Mutations in a nanobody directed at a glutathione S-transferase family protein

The binder, a nanobody (VHH), covers a surface of helices and loops on a glutathione S-transferase family protein from Gammaproteobacteria. This surface combines hydrophobic side chains, charged groups and a stretch of loop backbone available for hydrogen bonding. All structures and outcomes here are computed by a structure prediction model, not measured, and real binding may differ.

Target sequence: MAKVYGSQFSPFTRKVILALEAKGVDFSIEQVSPAHKPDGFEKLSPLGKIPAFQSDEVTLADSTVICEYIEERYSGASLFPNSAALKAKARWFEEYSDTVLVTVTGPIFFELVVKGMLGLGEPDQERIEKVLREEMPKVYGYLDSQVGQSGYLVGDALSMADISIGALMVSVYSIGYTVDATCWPNYAAYVEGLLASPLFQNRIASDKALMVNMKG

Starting binder: EVQLLESGGGLVQAGDSLRLSCAASGRTDSIKLMGWFRQAPGKEREFVAAILLLVGYTYYADSVKGRFTISRDNAKNTVYLQMNSLKPEDTAIYYCAAAKAVYGDRYYEPEKYDYWGQGTQVTVSS

Predicted complex (target, then binder):
Amino acid sequence: MAKVYGSQFSPFTRKVILALEAKGVDFSIEQVSPAHKPDGFEKLSPLGKIPAFQSDEVTLADSTVICEYIEERYSGASLFPNSAALKAKARWFEEYSDTVLVTVTGPIFFELVVKGMLGLGEPDQERIEKVLREEMPKVYGYLDSQVGQSGYLVGDALSMADISIGALMVSVYSIGYTVDATCWPNYAAYVEGLLASPLFQNRIASDKALMVNMKG
Amino acid sequence: EVQLLESGGGLVQAGDSLRLSCAASGRTDSIKLMGWFRQAPGKEREFVAAILLLVGYTYYADSVKGRFTISRDNAKNTVYLQMNSLKPEDTAIYYCAAAKAVYGDRYYEPEKYDYWGQGTQVTVSS
């Protein structure tokens, strides 16, 4: 049975969970966070990062590596388009999400949610405002220019591009920060449609239920 | 549909304190941001304060920083505005507002709010 090590508040853990759910794979989750790492976790994840993944065949770390294994190993709906060109674009957007979009969504979610959960002090208001004013417009502007008419970032079907972007966007939408359609109408419509899909609604409902139980 | 009901307004003297309350009812699970605006006679409605309901992160107009504090009680679907060191220029109708989303740094724009209360008068005599 597939097992995911991570936190459902981690967008990279969410990315792996979404990939498994899109494939219809049975899996379990073991909660791991900076505040709660099991002894010997570095044997599962050498850099101590989440997510980590274990099956009967492999132990893997890194959300991109894990999702490549999921695509190859499990027979459900493909997470990548068939053509080499579209597959390359899907991998580009996964990489863009993992390395660029995260620099916008990550600090906002960290300052407003994770800091409080870990007892690390008050939100850094200047950092949040700088991200929103100076950094977010470039990233959302690029994504706005790339979204076509299909409702998917690449091709005509859900792919790792959408799963990667959506996994990060769930975090900021959960606390109320949405894409401003007056500035980025295409990206706003894309994210709204993606997060309204059954796959993402199911994940959002699960994350909301966990948050309520943690705080009561 | 969301309904907002303000209370706690009144007549006070300069230097006094007041606490406003705004209770939300209806489909409150869709609301992410609640706040306060005010409108003095002959002036446009201006932003006072807002709070992100889930996490408690707050926003303040420069004119009220250090004197006003916004807080929330999510169990009661209620936000509060504690107004200390009141000045005659704080005299206004105070409106509770709620929004389904926050659009970057635009929490100060009245048109970004989806629901409004009827307002409560605050009068500060000199």

Numbering runs sequentially along each chain, not by an antibody scheme. At the start, the binder's third complementarity-determining region (CDR3) lies along the target loop from Gly176 to Asp180, and CDR1 meets Gly176. CDR2 reaches target residues including Leu112, Gln125, Ile175 and Tyr177. Each candidate adds one mutation to the incumbent, the best design so far, and is compared with it.

Candidate 1 changes Gly104 to Ile in CDR3, where the glycine only grazes target Leu132, Met136 and Tyr177. When introduced into this binder, the mutation is predicted to impair binding severely. No reliable binding arrangement emerges, possibly because a bulky, branched side chain does not fit here. The starting design remains the incumbent.

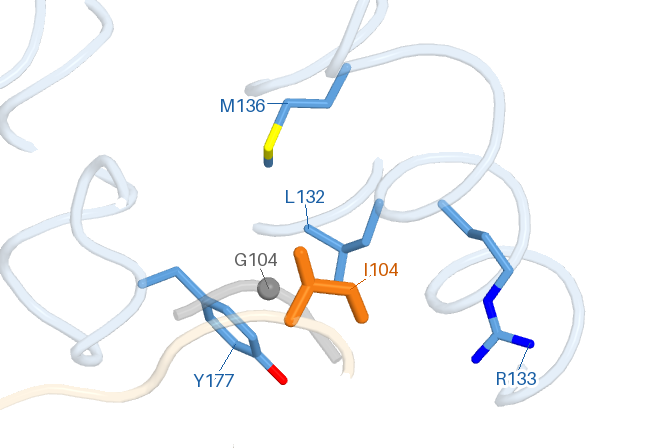
Gly104 to Ile near target Leu132, Arg133, Met136 and Tyr177, with the old residue gray, the new side chain orange and target residues blue. Dashes in these pictures mark polar contacts in a single prediction; the discussion ignores those that don't recur across predictions.

Candidate 2 changes Val102 to Ile in CDR3. The valine rests against target Tyr177 and forms backbone-to-backbone hydrogen bonds with Gly176 and Thr178. The mutation likely makes a tighter binder, and it is carried forward. Isoleucine keeps these contacts and adds packing against Gly176, suggesting that its extra carbon fills spare room. Binder Tyr103 also gains contact with target Thr178, and binder Arg106 a hydrogen bond to target Thr182.

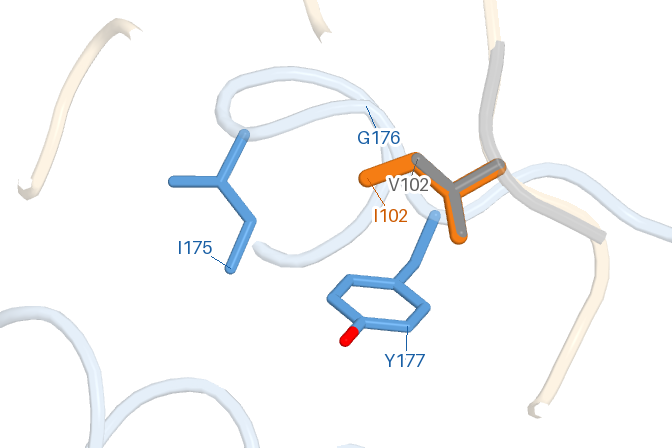
Val102 to Ile beside target Ile175, Gly176 and Tyr177.

Candidate 3 changes Lys112 to Arg in CDR3, where the lysine forms a salt bridge with target Asp180. Once arginine is introduced, the predicted interaction persists essentially unaltered. The salt bridge remains, so either positive group appears to serve. The incumbent keeps lysine.

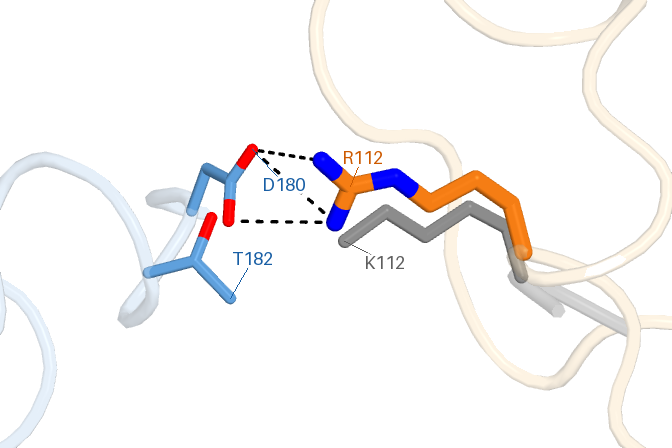
Binder Lys112 to Arg, with target Asp180 and Thr182.

Candidate 4 changes Tyr103 to Ser, replacing a CDR3 ring that lies against target Thr178 and Asp180. The mutation is expected to impair binding greatly and is dropped. The binder can no longer be placed with confidence, and serine is probably too small to cover the same stretch of loop.

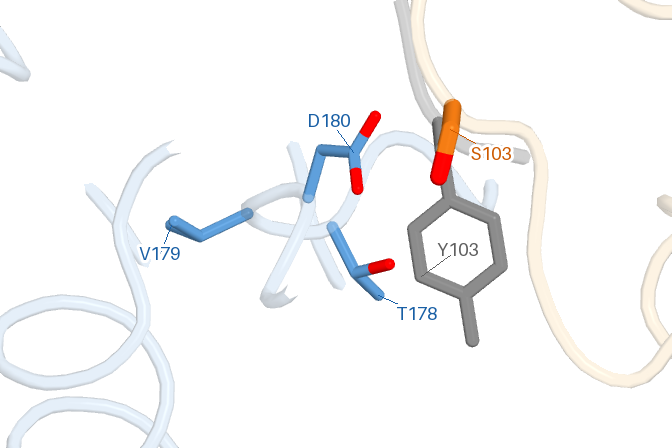
Tyr103 to Ser beside target Thr178, Val179 and Asp180.

Candidate 5 changes Leu54 to Phe in CDR2, where the leucine contacts target Ile175 and Met211. This likely makes a far looser binder than the incumbent, so leucine stays. The model finds no convincing complex. Although phenylalanine is also hydrophobic, its larger, rigid ring may fit poorly against these helical residues.

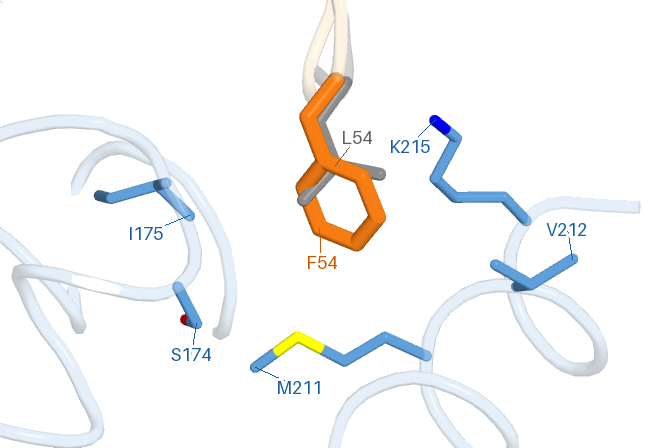
Leu54 to Phe near target Ile175, Met211, Val212 and Lys215.

Candidate 6 changes Leu52 to Tyr in CDR2, at a position in marginal contact with target Leu112, Ile175 and Tyr177. Once tyrosine is introduced, the modelled interaction weakens sharply, and the incumbent stands. The binder's placement becomes uncertain, perhaps because the space beside the leucine cannot take an aromatic ring.

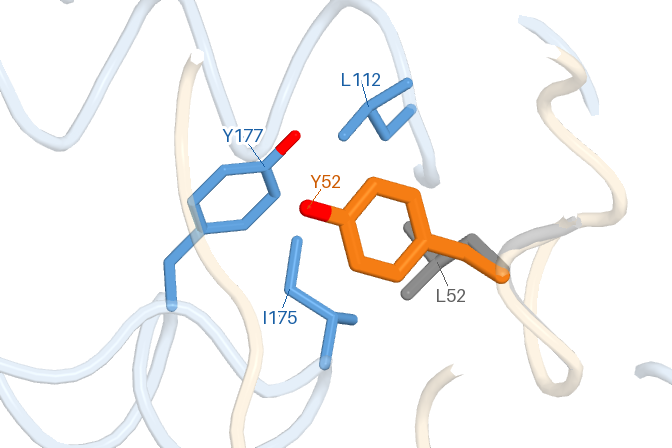
Leu52 to Tyr, superimposed on the incumbent's pose, with target Leu112, Ile175 and Tyr177.

Candidate 7 changes Lys32 to Tyr in CDR1. The lysine touches target Gly176 and donates a hydrogen bond to the backbone of Ser174. In this binder, the mutation is predicted to improve binding, and the candidate becomes the incumbent. Tyrosine gives up the hydrogen bond and lies against both Ile175 and Gly176. Binder Leu54 loses its contacts with target Ile175 and Met211, and binder Arg106 its bond to target Thr182. A flat ring can approach a glycine closely, which may outweigh these losses.

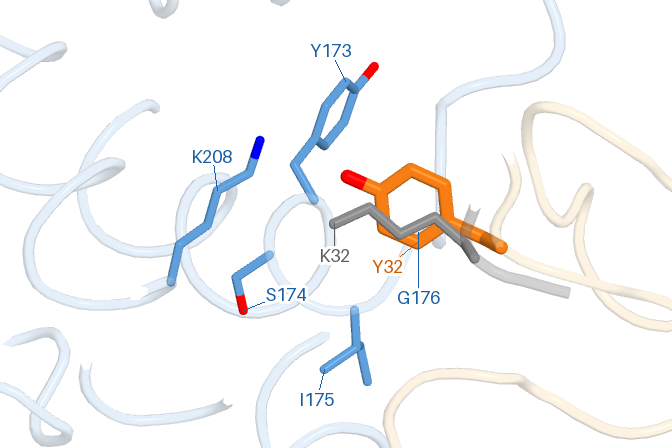
Lys32 to Tyr near target Ser174, Ile175, Gly176 and Lys208.

Candidate 8 changes Leu52 to Lys, at a CDR2 position that now rests against target Tyr177. The mutation likely makes the binder much looser and is not retained. No dependable pose results, plausibly because partly burying a charge at a hydrophobic contact is costly.

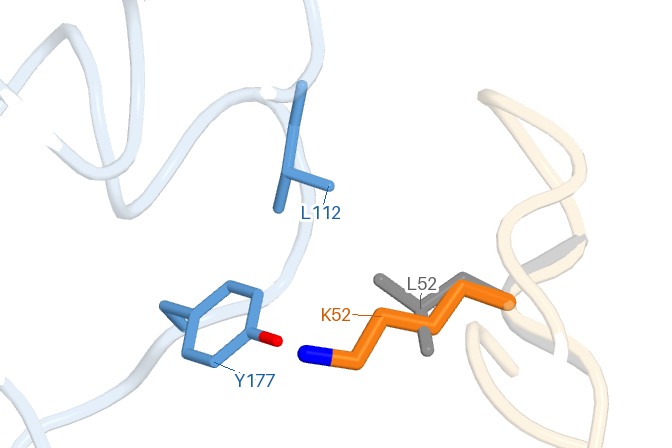
Leu52 to Lys, superimposed on the incumbent's pose, with target Leu112 and Tyr177.

Candidate 9 changes Ile102 to Glu. This CDR3 isoleucine covers target Gly176 and Tyr177 while pairing with the backbone of Gly176 and Thr178. Once glutamate is introduced, the computed interaction weakens greatly, so isoleucine stays. The complex is poorly defined, and the likely cause is a carboxylate that must shed water where a nonpolar group sat.

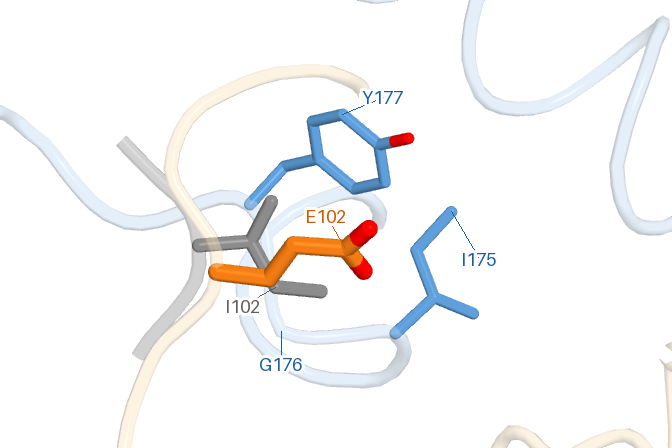
Ile102 to Glu beside target Ile175, Gly176 and Tyr177.

Candidate 10 changes Ile102 to Pro, at the same backbone pairing with target Gly176 and Thr178. The mutation is predicted to impair binding severely and is discarded. The model settles on no trustworthy arrangement. Proline lacks an amide hydrogen and restricts backbone geometry, either of which could disrupt the pairing.

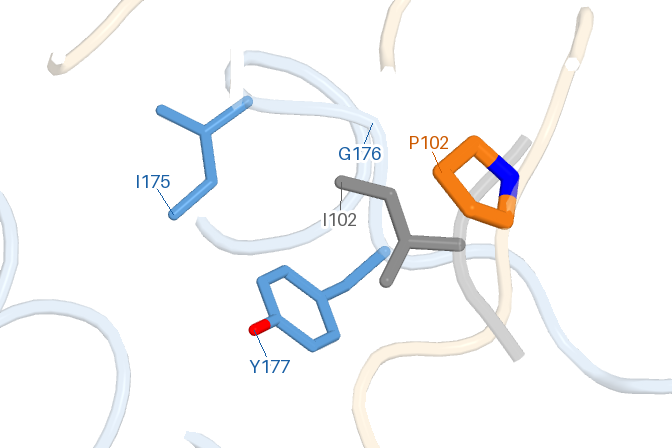
Ile102 to Pro, superimposed on the incumbent's pose, with target Ile175, Gly176 and Tyr177.

Candidate 11 changes Ile102 to Tyr, placing a ring where isoleucine meets target Gly176 and Tyr177. This likely makes a far looser binder, and the incumbent is unchanged. The binding mode is again unresolved. With the two backbones so close, there seems to be room for valine or isoleucine but not for tyrosine.

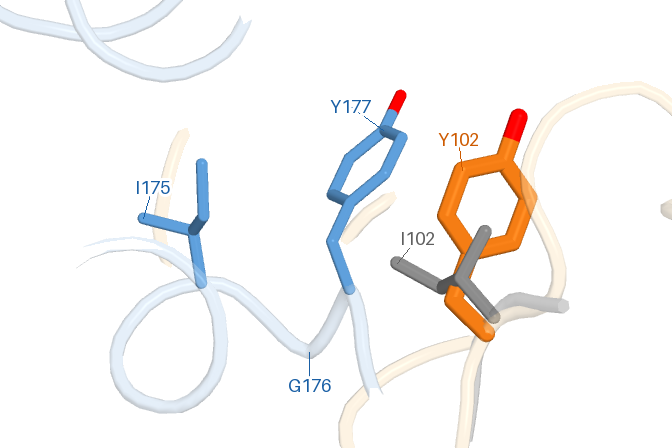
Ile102 to Tyr beside target Ile175, Gly176 and Tyr177.

Candidate 12 changes Tyr103 to Ile in CDR3, where the ring now spans target Thr178, Val179 and Asp180. Once isoleucine is introduced, the predicted interaction weakens sharply, and tyrosine is retained. Isoleucine reaches only Asp180, and neighbouring binder Ile102 loses its backbone bond to Thr178. In CDR2, Leu52 gains contact with target Leu112, while Tyr57 trades packing against target Ile128 for a hydrogen bond to Gln125. Together with the serine result, this suggests that the broad ring helps seat CDR3 on the loop.

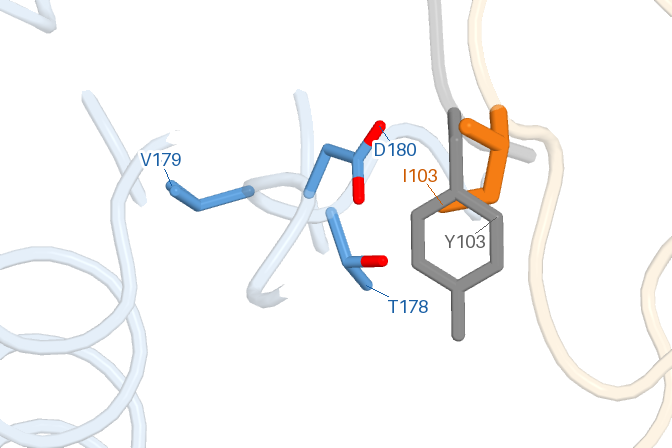
Tyr103 to Ile beside target Thr178, Val179 and Asp180.

Candidate 13 changes Tyr59 to Gln in CDR2, where the tyrosine hydrogen-bonds to target Tyr177. The mutation is expected to improve binding and joins the incumbent. Glutamine bonds to target Gln125 instead. Its flexible amide may suit this polar partner, although the exchange of bonds alone does not explain the gain.

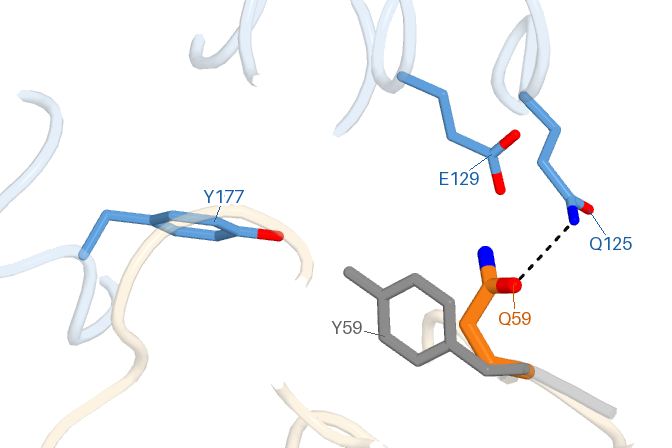
Tyr59 to Gln near target Gln125, Glu129 and Tyr177.

Candidate 14 changes Tyr108 to Phe, at a CDR3 position without persistent target contact. The binder is likely neither tighter nor looser, and tyrosine stays. Phenylalanine makes no lasting contact either, so the hydroxyl appears unimportant to the interface.

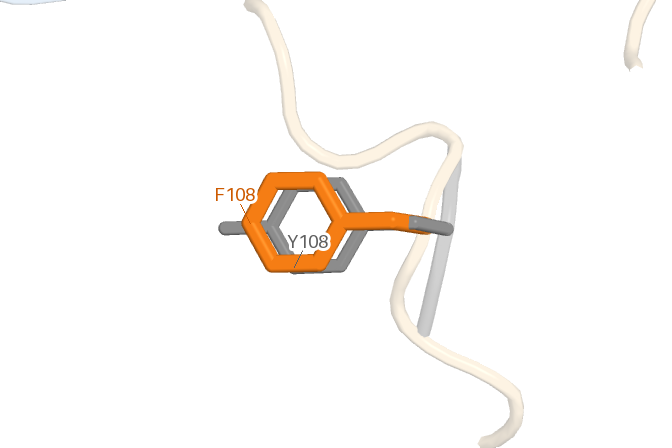
Tyr108 to Phe, with no target residue near enough to be drawn.

Candidate 15 changes Asp105 to Glu in CDR3. The aspartate touches target Leu132 and forms a salt bridge with Arg133. Once glutamate is introduced, the modelled interaction weakens, and the mutation is dropped. The salt bridge survives, but packing shifts from Leu132 to Arg133, suggesting that the longer side chain sits less well against this helix.

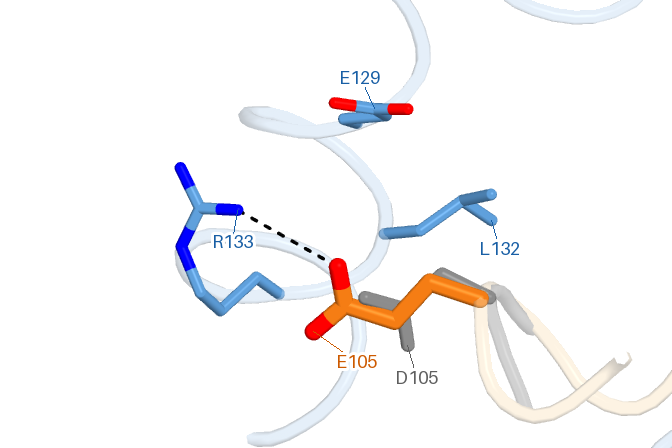
Asp105 to Glu beside target Glu129, Leu132 and Arg133.

Candidate 16 changes Gly104 to Ser, where CDR3 lightly brushes target Leu132, Met136 and Tyr177. In this binder, the mutation is predicted to improve binding, and it is adopted. Serine itself only skims target Glu129, Leu132 and Tyr177. However, binder Asp105 gains packing against target Ile128 and a backbone hydrogen bond to Glu129, and binder Leu52 gains contact with target Leu112. Binder Val55, Tyr57 and Ala101 lose contact with target Leu112, Ile128 and Thr178, respectively. The benefit may be indirect, with a small side chain adjusting the loop where isoleucine seems too bulky.

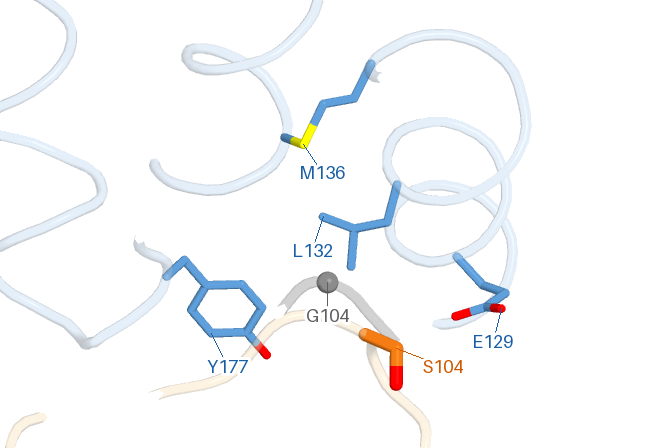
Gly104 to Ser near target Glu129, Leu132, Met136 and Tyr177.

Candidate 17 changes Leu52 to Trp in CDR2, where the leucine now contacts target Leu112 and Tyr177. This likely makes a far looser binder, so leucine is kept. Tryptophan rests against Tyr177 and hydrogen-bonds to it, but loses Leu112. Binder Asp105 gains a salt bridge with target Arg133, yet loses its Ile128 contact and its bond to Glu129, whose like charge now lies close by. Binder Arg106 also loses a salt bridge with Glu129. The large ring probably disturbs the seating of CDR3.

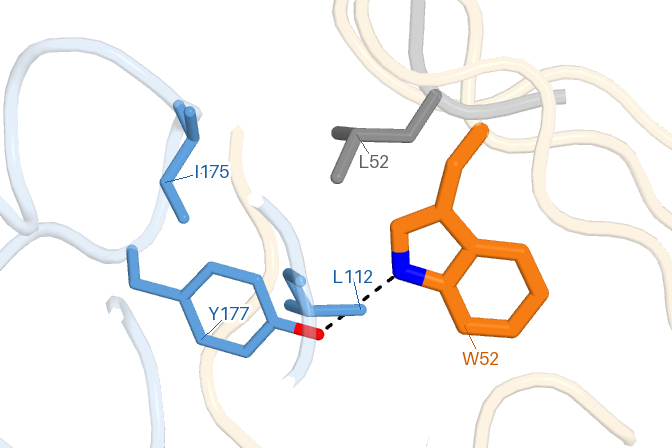
Leu52 to Trp near target Leu112, Ile175 and Tyr177.

The best design overall is candidate 16, which combines Lys32 to Tyr, Tyr59 to Gln, Val102 to Ile and Gly104 to Ser. It is predicted to bind far better than the starting design, and its interface is modelled with confidence.

Final binder: EVQLLESGGGLVQAGDSLRLSCAASGRTDSIYLMGWFRQAPGKEREFVAAILLLVGYTQYADSVKGRFTISRDNAKNTVYLQMNSLKPEDTAIYYCAAAKAIYSDRYYEPEKYDYWGQGTQVTVSS

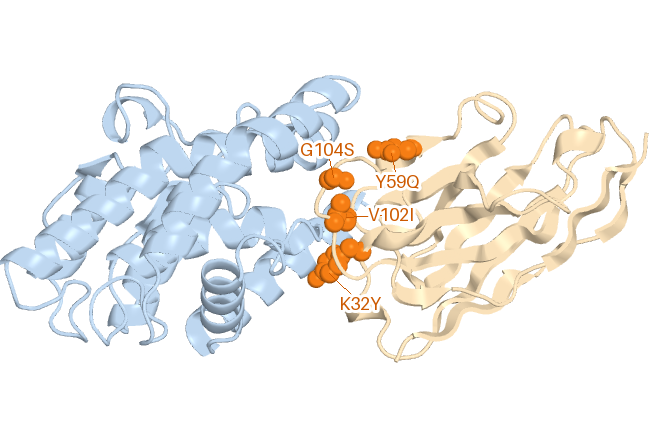
The whole final complex, with the target pale blue, the binder pale orange and side chains that differ from the start as orange spheres.

The predictions favor a binder that closely follows the target from Ile175 to Asp180. Binder position 102 pairs with the backbone of target Gly176 and does best with a branched aliphatic side chain, isoleucine ahead of valine. Tyrosines at binder positions 32 and 103 cover the two ends of this stretch, while binder Leu52 and Tyr107 engage target Tyr177 through packing and a hydrogen bond, respectively.

On the adjacent surface, binder Tyr57 contacts target Leu112, Pro123 and Gln125, and binder Asp105 and Arg106 engage target Glu129. The predictions favor a small serine at binder position 104, aspartate over glutamate at 105 and glutamine over tyrosine at 59, although the glutamine's hydrogen bond is not among the final design's main contacts. Framework Arg72 lies near target Lys215, a possible repulsion that remains untested.

Conservative mutations at binder positions 108 and 112 make little predicted difference. The choices that the predictions disfavor are aromatic rings at 52, 54 or 102, lysine at 52, glutamate or proline at 102, loss of the ring at 103, and a bulky side chain at 104.